# Editing a nanobody against an NAD-dependent epimerase/dehydratase

The target was an NAD-dependent epimerase/dehydratase family protein from Sphingobacteriaceae, possibly a single domain of it. The site combined loops rich in polar residues with hydrophobic stretches of helix.

Target sequence: MPYRVILVGASGLIGSNLLSELIRSEAISEILLVLRRSTGISNPKVKELILNFDELNTYSSEIQGDIIYSCLGTTKSETPDPALYRKIDLEYPLNLAKFGLQNGVSQFHIISSLGADAESSNSYLKLKGELEQELKKLNIPSLHIYQPSFLIGERKENRLADKIMKPISSLIDPLLIGPLKKYRSIKAADVAKVMLNQSIKDLKGTFIYPSIQIQELA

Starting nanobody: QVQLQESGGGLVQPGGSLTLSCAASGYSISEYNMGWFRQAPGKENEGVAAILVPGGVKTYADSVKGRFTISRDNAKDTVYLRMNSLKPEDTAIYYCASFENNDDYYGGFDYWGQGTQVTVSS

Here is the predicted structure of the unmutated complex.
Amino acid sequence: MPYRVILVGASGLIGSNLLSELIRSEAISEILLVLRRSTGISNPKVKELILNFDELNTYSSEIQGDIIYSCLGTTKSETPDPALYRKIDLEYPLNLAKFGLQNGVSQFHIISSLGADAESSNSYLKLKGELEQELKKLNIPSLHIYQPSFLIGERKENRLADKIMKPISSLIDPLLIGPLKKYRSIKAADVAKVMLNQSIKDLKGTFIYPSIQIQELA
Amino acid sequence: QVQLQESGGGLVQPGGSLTLSCAASGYSISEYNMGWFRQAPGKENEGVAAILVPGGVKTYADSVKGRFTISRDNAKDTVYLRMNSLKPEDTAIYYCASFENNDDYYGGFDYWGQGTQVTVSS
């Protein structure tokens, strides 16, 4: 029986790859995109719910389906305000999970980070660790936490004038040998592929996928 | 808006020492991955050392391990590369860069400095 799914963060690096996988999959019958602004996508599987995430509770009854994928995230360059950063990376995904559970959603898939730790001195890793802890308290029947390392995606940066620089992942990965291989970069497309593949297995319990395991399952 | 500026390069004899500095403006470096990269004449750019956000892990190219030390001073928003026991093959333009971790937002812009020349010759 095909799944009805909810995707948040569809414009992001992982989320855009995942949307493409969901549209192509015979296992998926409906995709509800929860967005701040319309994408303009015209596809029979795709419906959009346009909202202000601060008002998510007023739309709680519309968060219905079998599976939620949360690909929400931001960068410090995009969102320098720490309070808004916390909303995007933690509060909004957590509220989405709570409302989805109330409506019978049985699977929740979330992008965390390699090194996520609620006791971290780094604010980003602390925030992701706190998100993981809060999600685990919700008794979600099928909770999937993905902890990728550095993501590989498209980047557009011309250094001043005439220099051509390799992507940082291609420069850093060779430094990451032996025990440090776990920090090597991972393709956003592979993360998305694994998220879909794990969801259609209909697994029960809590599953944590460090970056290396995501690569093995891709 | 966000800028990185390297300094401290120069001419040094084999076996000598230099410390490179990378001053950041427009943001706080404590929350970013920071790295040193170099390009020798006729060669491609390569990673030298990095401080990574997960666990504050420091990593080094095998060719510089034990000779180079990366560090940062968050109060000054400055990253350092202490280079000891310099060899002629360390001659290069050295670049500082900052980059974000495994966020699912577009892996958009890396920030690079302008570079500083290090020349090791007798």

Numbering is sequential along each chain and follows no antibody scheme. Initially, the binder's CDR1 loop met target Lys76 and Ser123, CDR2 lay against target Leu175 and Tyr183, and CDR3 and the framework covered target Phe150, Met165, Ile168 and Ile172.

Each trial modified the best design so far, called the reference. All structures and binding effects were computed, and only experiments could confirm them.

## Trial 1: T59W, Y105F, Y111M

T59W, Y105F and Y111M sharply decreased predicted affinity. Binder Thr59 had hydrogen-bonded to the backbone of target Leu175, while both CDR3 tyrosines only grazed the target. Tryptophan may have been too bulky there, but the complex could not be modelled reliably enough to tell.

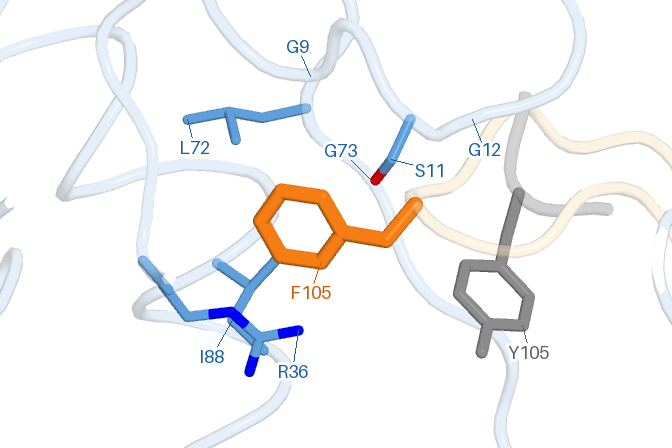
Y105F is shown with the old side chain gray, the new one orange, and target residues including Gly12, Arg36 and Gly73 blue. Throughout, dashed lines are the polar contacts of just the one model drawn; the discussion ignores those that don't recur across predictions.

## Trial 2: L52G, F109Y

L52G with F109Y brought a large predicted loss. Binder Leu52 had rested against target Phe150, and glycine gave up that contact, while neither residue at binder position 109 engaged the target steadily. The nanobody shifted, perhaps because CDR2 had lost hydrophobic support.

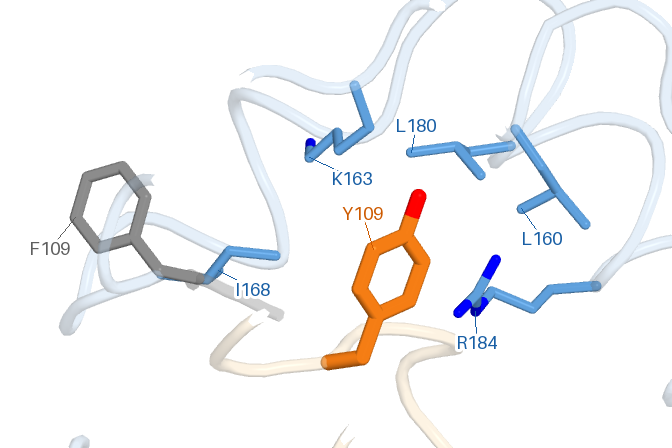
F109Y appears with target Leu160, Lys163 and Ile168, the old binder overlaid on the new pose.

## Trial 3: N101Y

N101Y increased predicted affinity and was carried forward. Binder Asn101 had touched target Tyr124, whereas the tyrosine lay against target Ser149 and Phe150. Elsewhere, CDR3 gained backbone hydrogen bonds to target Leu13 and Arg155. The aromatic ring probably filled the space better and helped seat the loop.

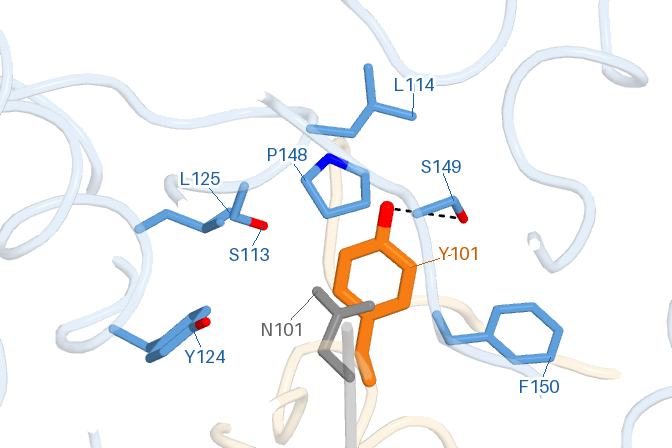
N101Y is drawn with target Tyr124, Ser149 and Phe150.

## Trial 4: D103S, D104N, Y106R

Together, D103S, D104N and Y106R were expected to hurt. Binder Arg106 formed a salt bridge with target Glu78, but binder residue 104 left target Ile14 for Phe150 and Leu151, and binder Ser103 made little contact. The new charge pair apparently could not compensate for the altered pose.

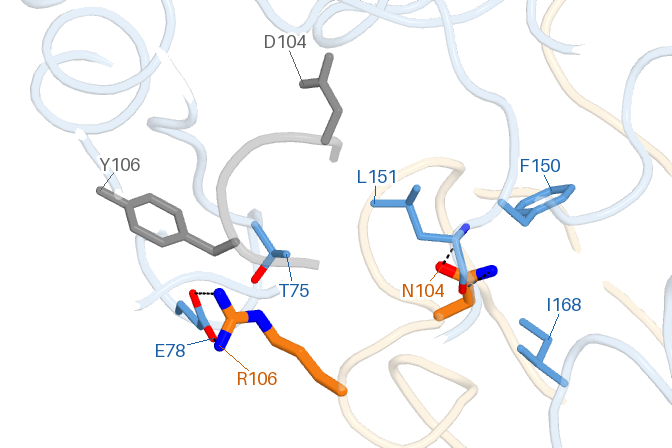
D104N and Y106R appear with target Glu78, Phe150 and Leu151, the old binder overlaid on the new pose.

## Trial 5: T59F, D103T, D104R

The design with T59F, D103T and D104R was far inferior by the score. Binder Phe59 reached more hydrophobic surface but lost the hydrogen bond to target Leu175. Binder Thr103 found target Ile111 and Leu151, while binder Arg104 abandoned target Ile14. The larger side chains may have forced the accompanying change of pose.

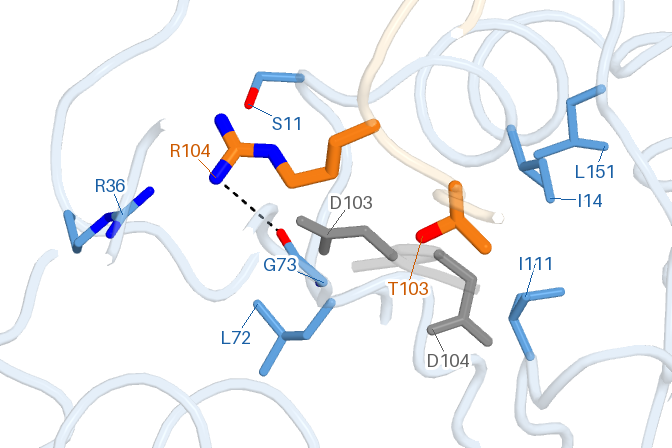
D104R and D103T appear with target Ile14, Ile111 and Leu151, the old binder overlaid on the new pose.

## Trial 6: S30N, E100D, F109H

S30N, E100D and F109H left predicted affinity about level, so the reference stayed. Binder residue 30 still bonded to target Asn122 through its backbone. The shorter binder Asp100 lost bonds to target Ser77 and Arg155, and binder His109 touched only target Glu157. The contacts did not explain why these losses were tolerated.

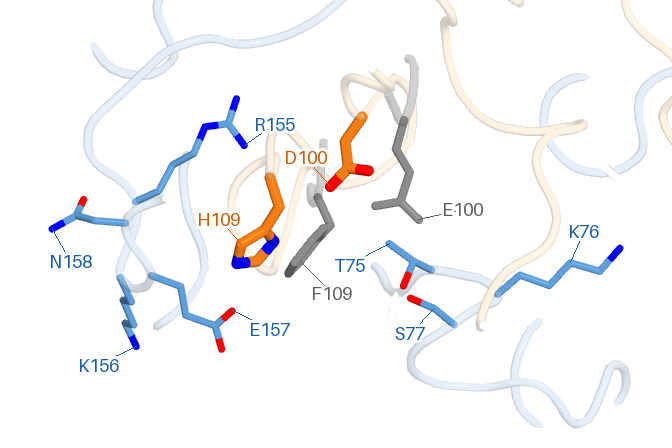
E100D and F109H are shown with target Ser77, Arg155 and Glu157.

## Trial 7: Y101F, Y105F

Y101F and Y105F, each removing a hydroxyl, were expected to reduce affinity. Binder Phe101 kept the tyrosine's contacts, but binder Phe105 lost the backbone bond to target Leu13. Bonds to target Arg155 and Lys156 also disappeared, suggesting that one or both hydroxyls had indirectly shaped CDR3.

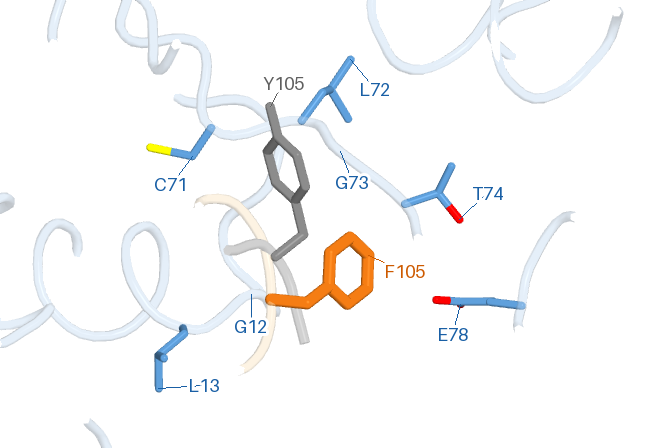
Y105F is drawn with target Leu13, Gly73 and Glu78.

## Trial 8: P54V, Y105S

P54V and Y105S gave a predicted gain, and both entered the reference. In CDR2, binder Val54 kept proline's contact with target Tyr183 and added target Leu114 and Gly115. Binder Ser105 hydrogen-bonded to the backbone of target Gly73, a close approach that suits a small hydroxyl side chain. Either edit could have been responsible.

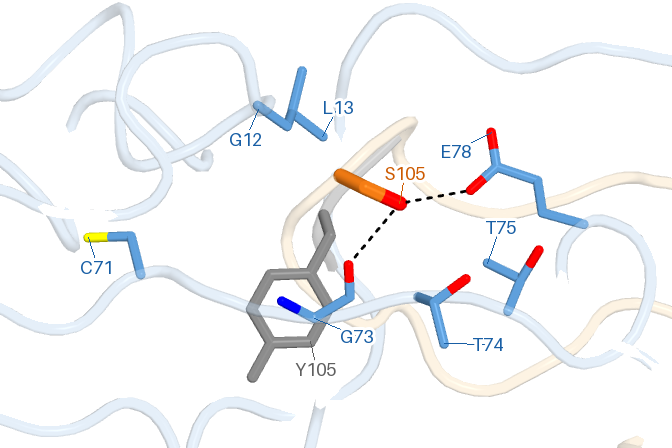
Y105S appears with target Leu13, Gly73 and Thr74.

## Trial 9: N102S, D104N, Y106R

N102S, D104N and Y106R were roughly neutral by the score and were not kept. Binder Ser102 lost asparagine's bonds to target Tyr124, Leu151 and Arg155, perhaps offset by binder Asn104 reaching target Cys71. Binder Arg106 lay near both target Glu78 and Lys156, mixing attraction with repulsion.

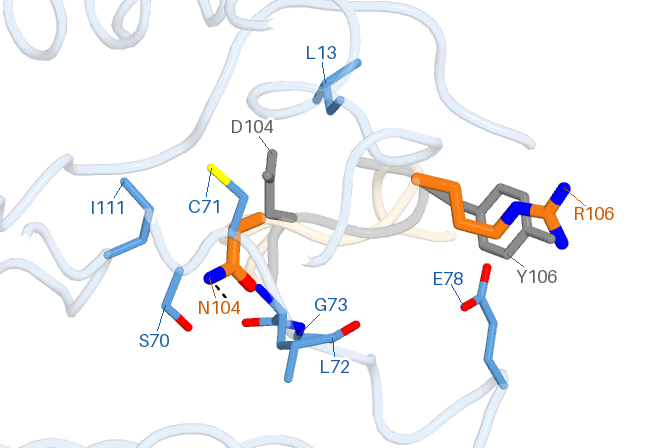
D104N and Y106R are shown with target Leu13, Cys71 and Glu78.

## Trial 10: S30L, D103N, S105R

With S30L, D103N and S105R, predicted affinity hardly moved, and the reference stood. Binder Leu30 retained its backbone bond. Binder Asn103 lost a salt bridge to target Lys128 but escaped the negative charge of target Asp89. Binder Arg105 bonded through its backbone to target Gly12 but approached the positive target Arg36. These trades plausibly cancelled.

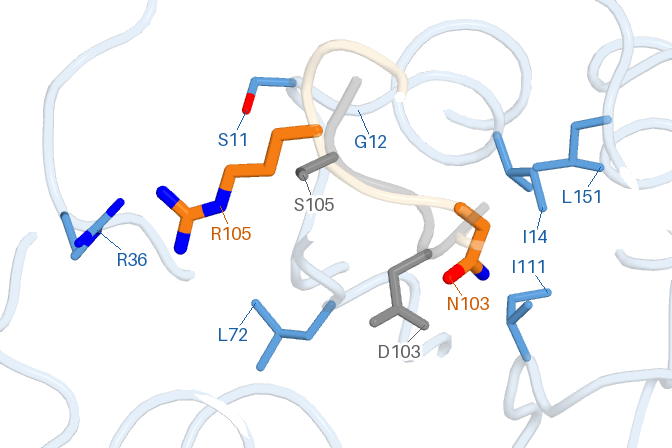
D103N and S105R appear with target Gly12, Ile14 and Arg36.

## Trial 11: S30R, F99K, F109V

Predicted affinity decreased with S30R, F99K and F109V. Binder Lys99 lost phenylalanine's contacts with target Ile168 and Ile172, a nonpolar surface unlikely to welcome a charge. Binder Val109 no longer reached target Ser77 or Lys156 to Asn158, and binder Arg30 lost the bond to target Asn122.

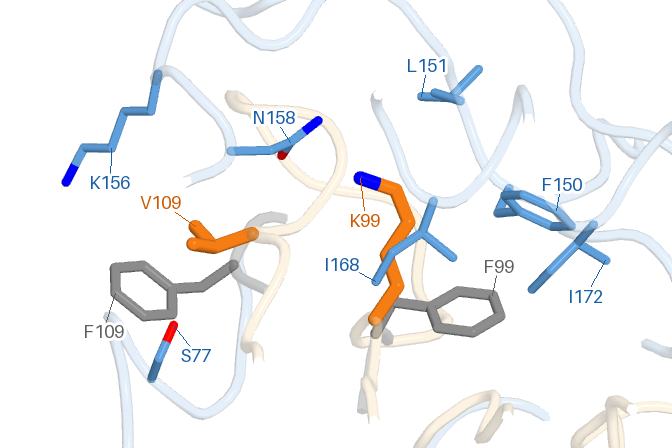
F99K and F109V are drawn with target Phe150, Lys156, Ile168 and Ile172.

## Trial 12: V53S, T59S

The CDR2 edits V53S and T59S produced a predicted loss. Binder Ser53 exchanged contact with target Leu125 for a hydrogen bond to target Asn122. Binder Ser59 kept the bond to target Leu175 but lost target Leu176. The missing methyl groups probably mattered beside these leucines.

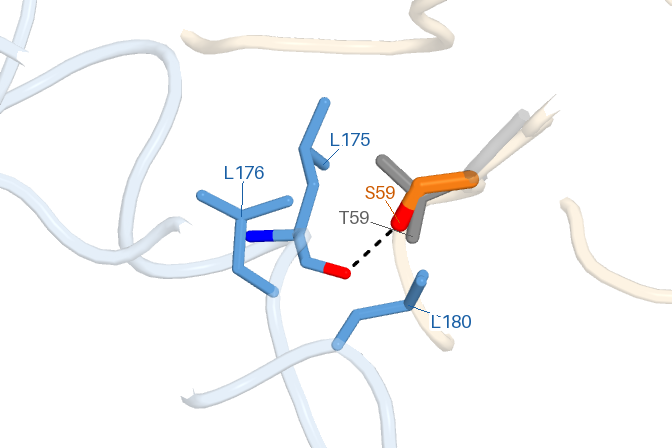
T59S is shown with target Leu175, Leu176 and Leu180.

## Trial 13: G107R, D110W

G107R plus D110W was inferior by the score. Binder Arg107 gained a salt bridge to target Glu78. Binder Trp110, however, lost aspartate's salt bridge to target Arg155 and its backbone bonds with target Lys156 and Asn158. The bulky ring may have prevented the two backbones from pairing.

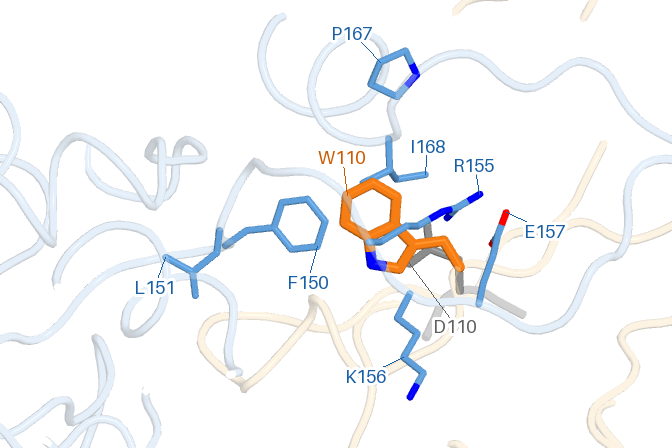
D110W appears with target Arg155, Lys156 and Ile168.

## Trial 14: F99L, D103F, Y106P

F99L, D103F and Y106P were expected to reduce affinity. Binder Leu99 fell short of target Ile172, and binder Phe103 could not reproduce aspartate's polar links to target Thr74, Tyr124 and Lys128. Binder Pro106 left target Glu78 for Ser11 and Gly12. Any of these changes could have contributed.

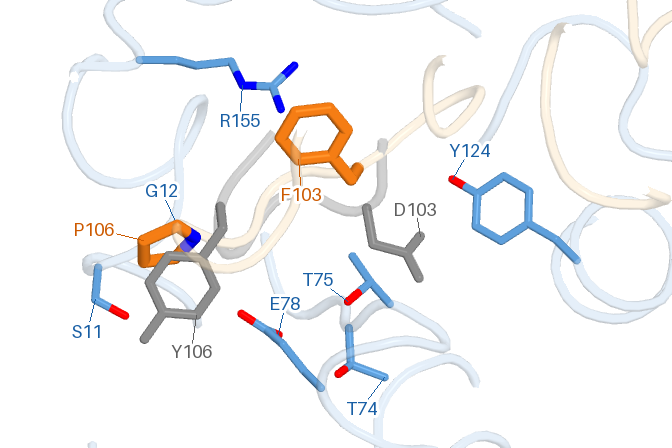
D103F and Y106P are drawn with target Gly12, Thr74, Glu78 and Arg155.

## Trial 15: E100Q, N102W

A predicted loss followed E100Q and N102W. Binder Gln100 lost glutamate's hydrogen bonds to target Lys76 and Ser77. Binder Trp102 still touched target Leu151 but made none of asparagine's bonds. Added bulk seemed a poor substitute for polar contacts among these loops.

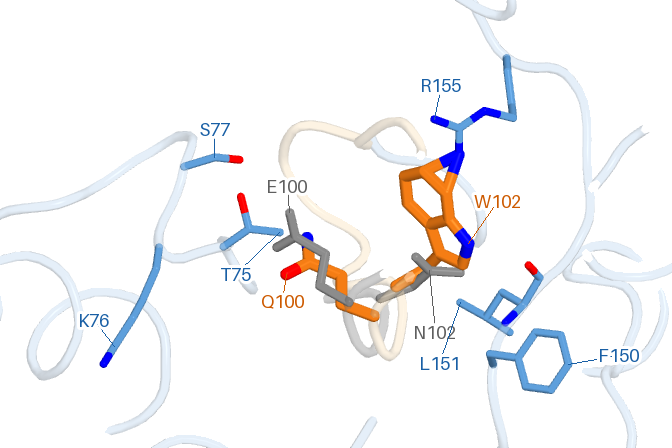
N102W and E100Q appear with target Ser77, Leu151 and Arg155.

## Trial 16: G55D

G55D left predicted affinity essentially unchanged, and the reference remained. Binder Gly55 had made no lasting contact, whereas aspartate hydrogen-bonded to target Tyr183. That bond may only have repaid the cost of taking water away from the carboxylate.

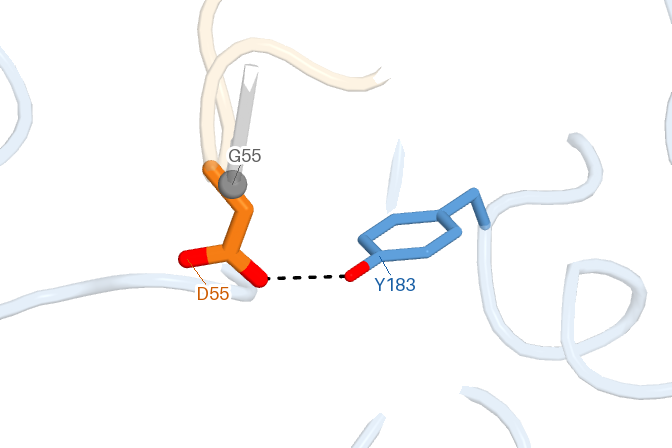
G55D is shown with target Tyr183.

## Trial 17: G55D, D104N, D110T

G55D, D104N and D110T were expected to enhance affinity, and all were kept. Binder Asp55 engaged target Tyr183. Binder Asn104 retained target Leu13 and Ile14 and added a hydrogen bond to the backbone of target Cys71, plausibly because an amide can donate one. Binder Thr110 preserved the backbone pairing, shedding both the salt bridge to target Arg155 and the repulsion from target Glu157. Since G55D alone had been neutral, the gain probably required at least one CDR3 edit.

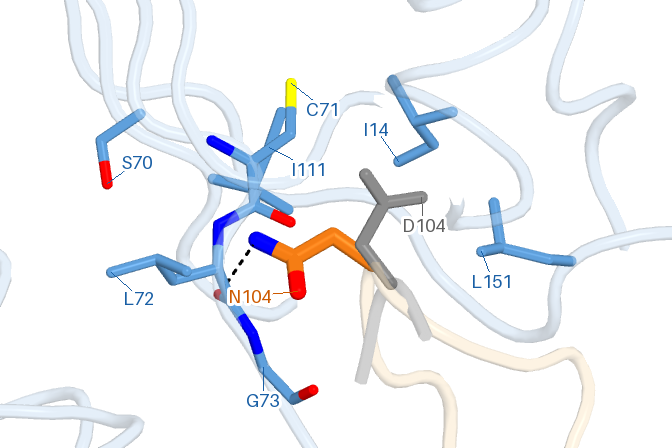
D104N is drawn with target Ile14, Cys71 and Gly73.

## Trial 18: F99Y, E100N

F99Y and E100N decreased predicted affinity. Binder Tyr99 kept phenylalanine's contacts, but binder Asn100 lost the bonds to target Lys76, Ser77 and Arg155. Shortening residue 100 had been tolerated in trial 6, so the new hydroxyl beside a hydrophobic surface may also have mattered.

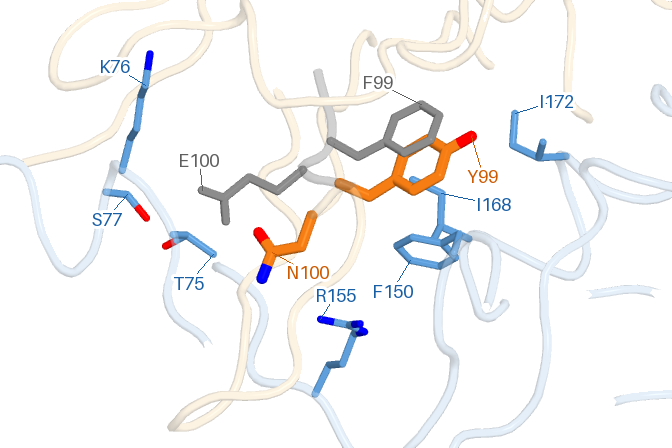
F99Y and E100N appear with target Ser77, Phe150 and Ile172.

## The final design: P54V, G55D, N101Y, D104N, Y105S, D110T

The best design came from trial 17 and was far superior to the start by the score, with a confidently predicted interface.

Final nanobody: QVQLQESGGGLVQPGGSLTLSCAASGYSISEYNMGWFRQAPGKENEGVAAILVVDGVKTYADSVKGRFTISRDNAKDTVYLRMNSLKPEDTAIYYCASFEYNDNSYGGFTYWGQGTQVTVSS

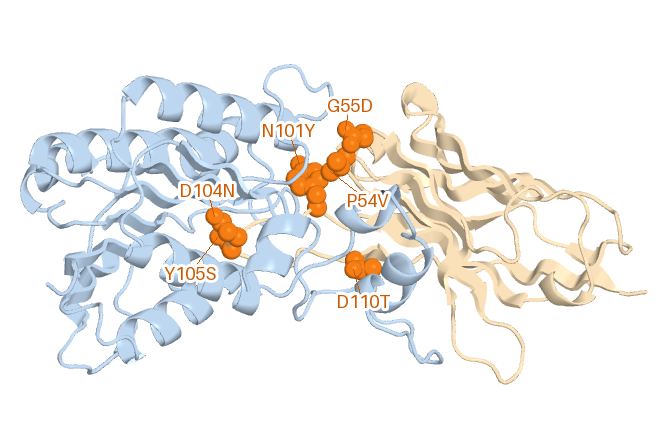
The final complex shows the target in pale blue and the binder in pale orange, with changed side chains as orange spheres.

## What this target wants from a binder

The predictions favored nonpolar cover for target Phe150 and the stretch from Met165 to Ile172, supplied by binder Phe99 and framework Phe37 and Trp112. In the binder's CDR2, they favored aliphatic Leu52, Val53 and Val54, plus Thr59, which offered both a hydroxyl and a methyl group to the target's leucine-rich edge.

In the binder's CDR3, they favored tyrosine at 101, the only gain isolated by a single edit. Around it, polar Glu100, Asn102, Asp103, Asn104, Ser105 and Thr110 all hydrogen-bonded to the target's backbone, although some could be replaced at little predicted cost.

Designs fared worse in the predictions when they carried aromatic bulk at binder positions 59, 102, 103 or 110, trimmed CDR2 side chains, or replaced binder Phe99. Arginines that bridged to target Glu78 did not rescue their designs. These warnings all came from combined edits, so each remains an inference.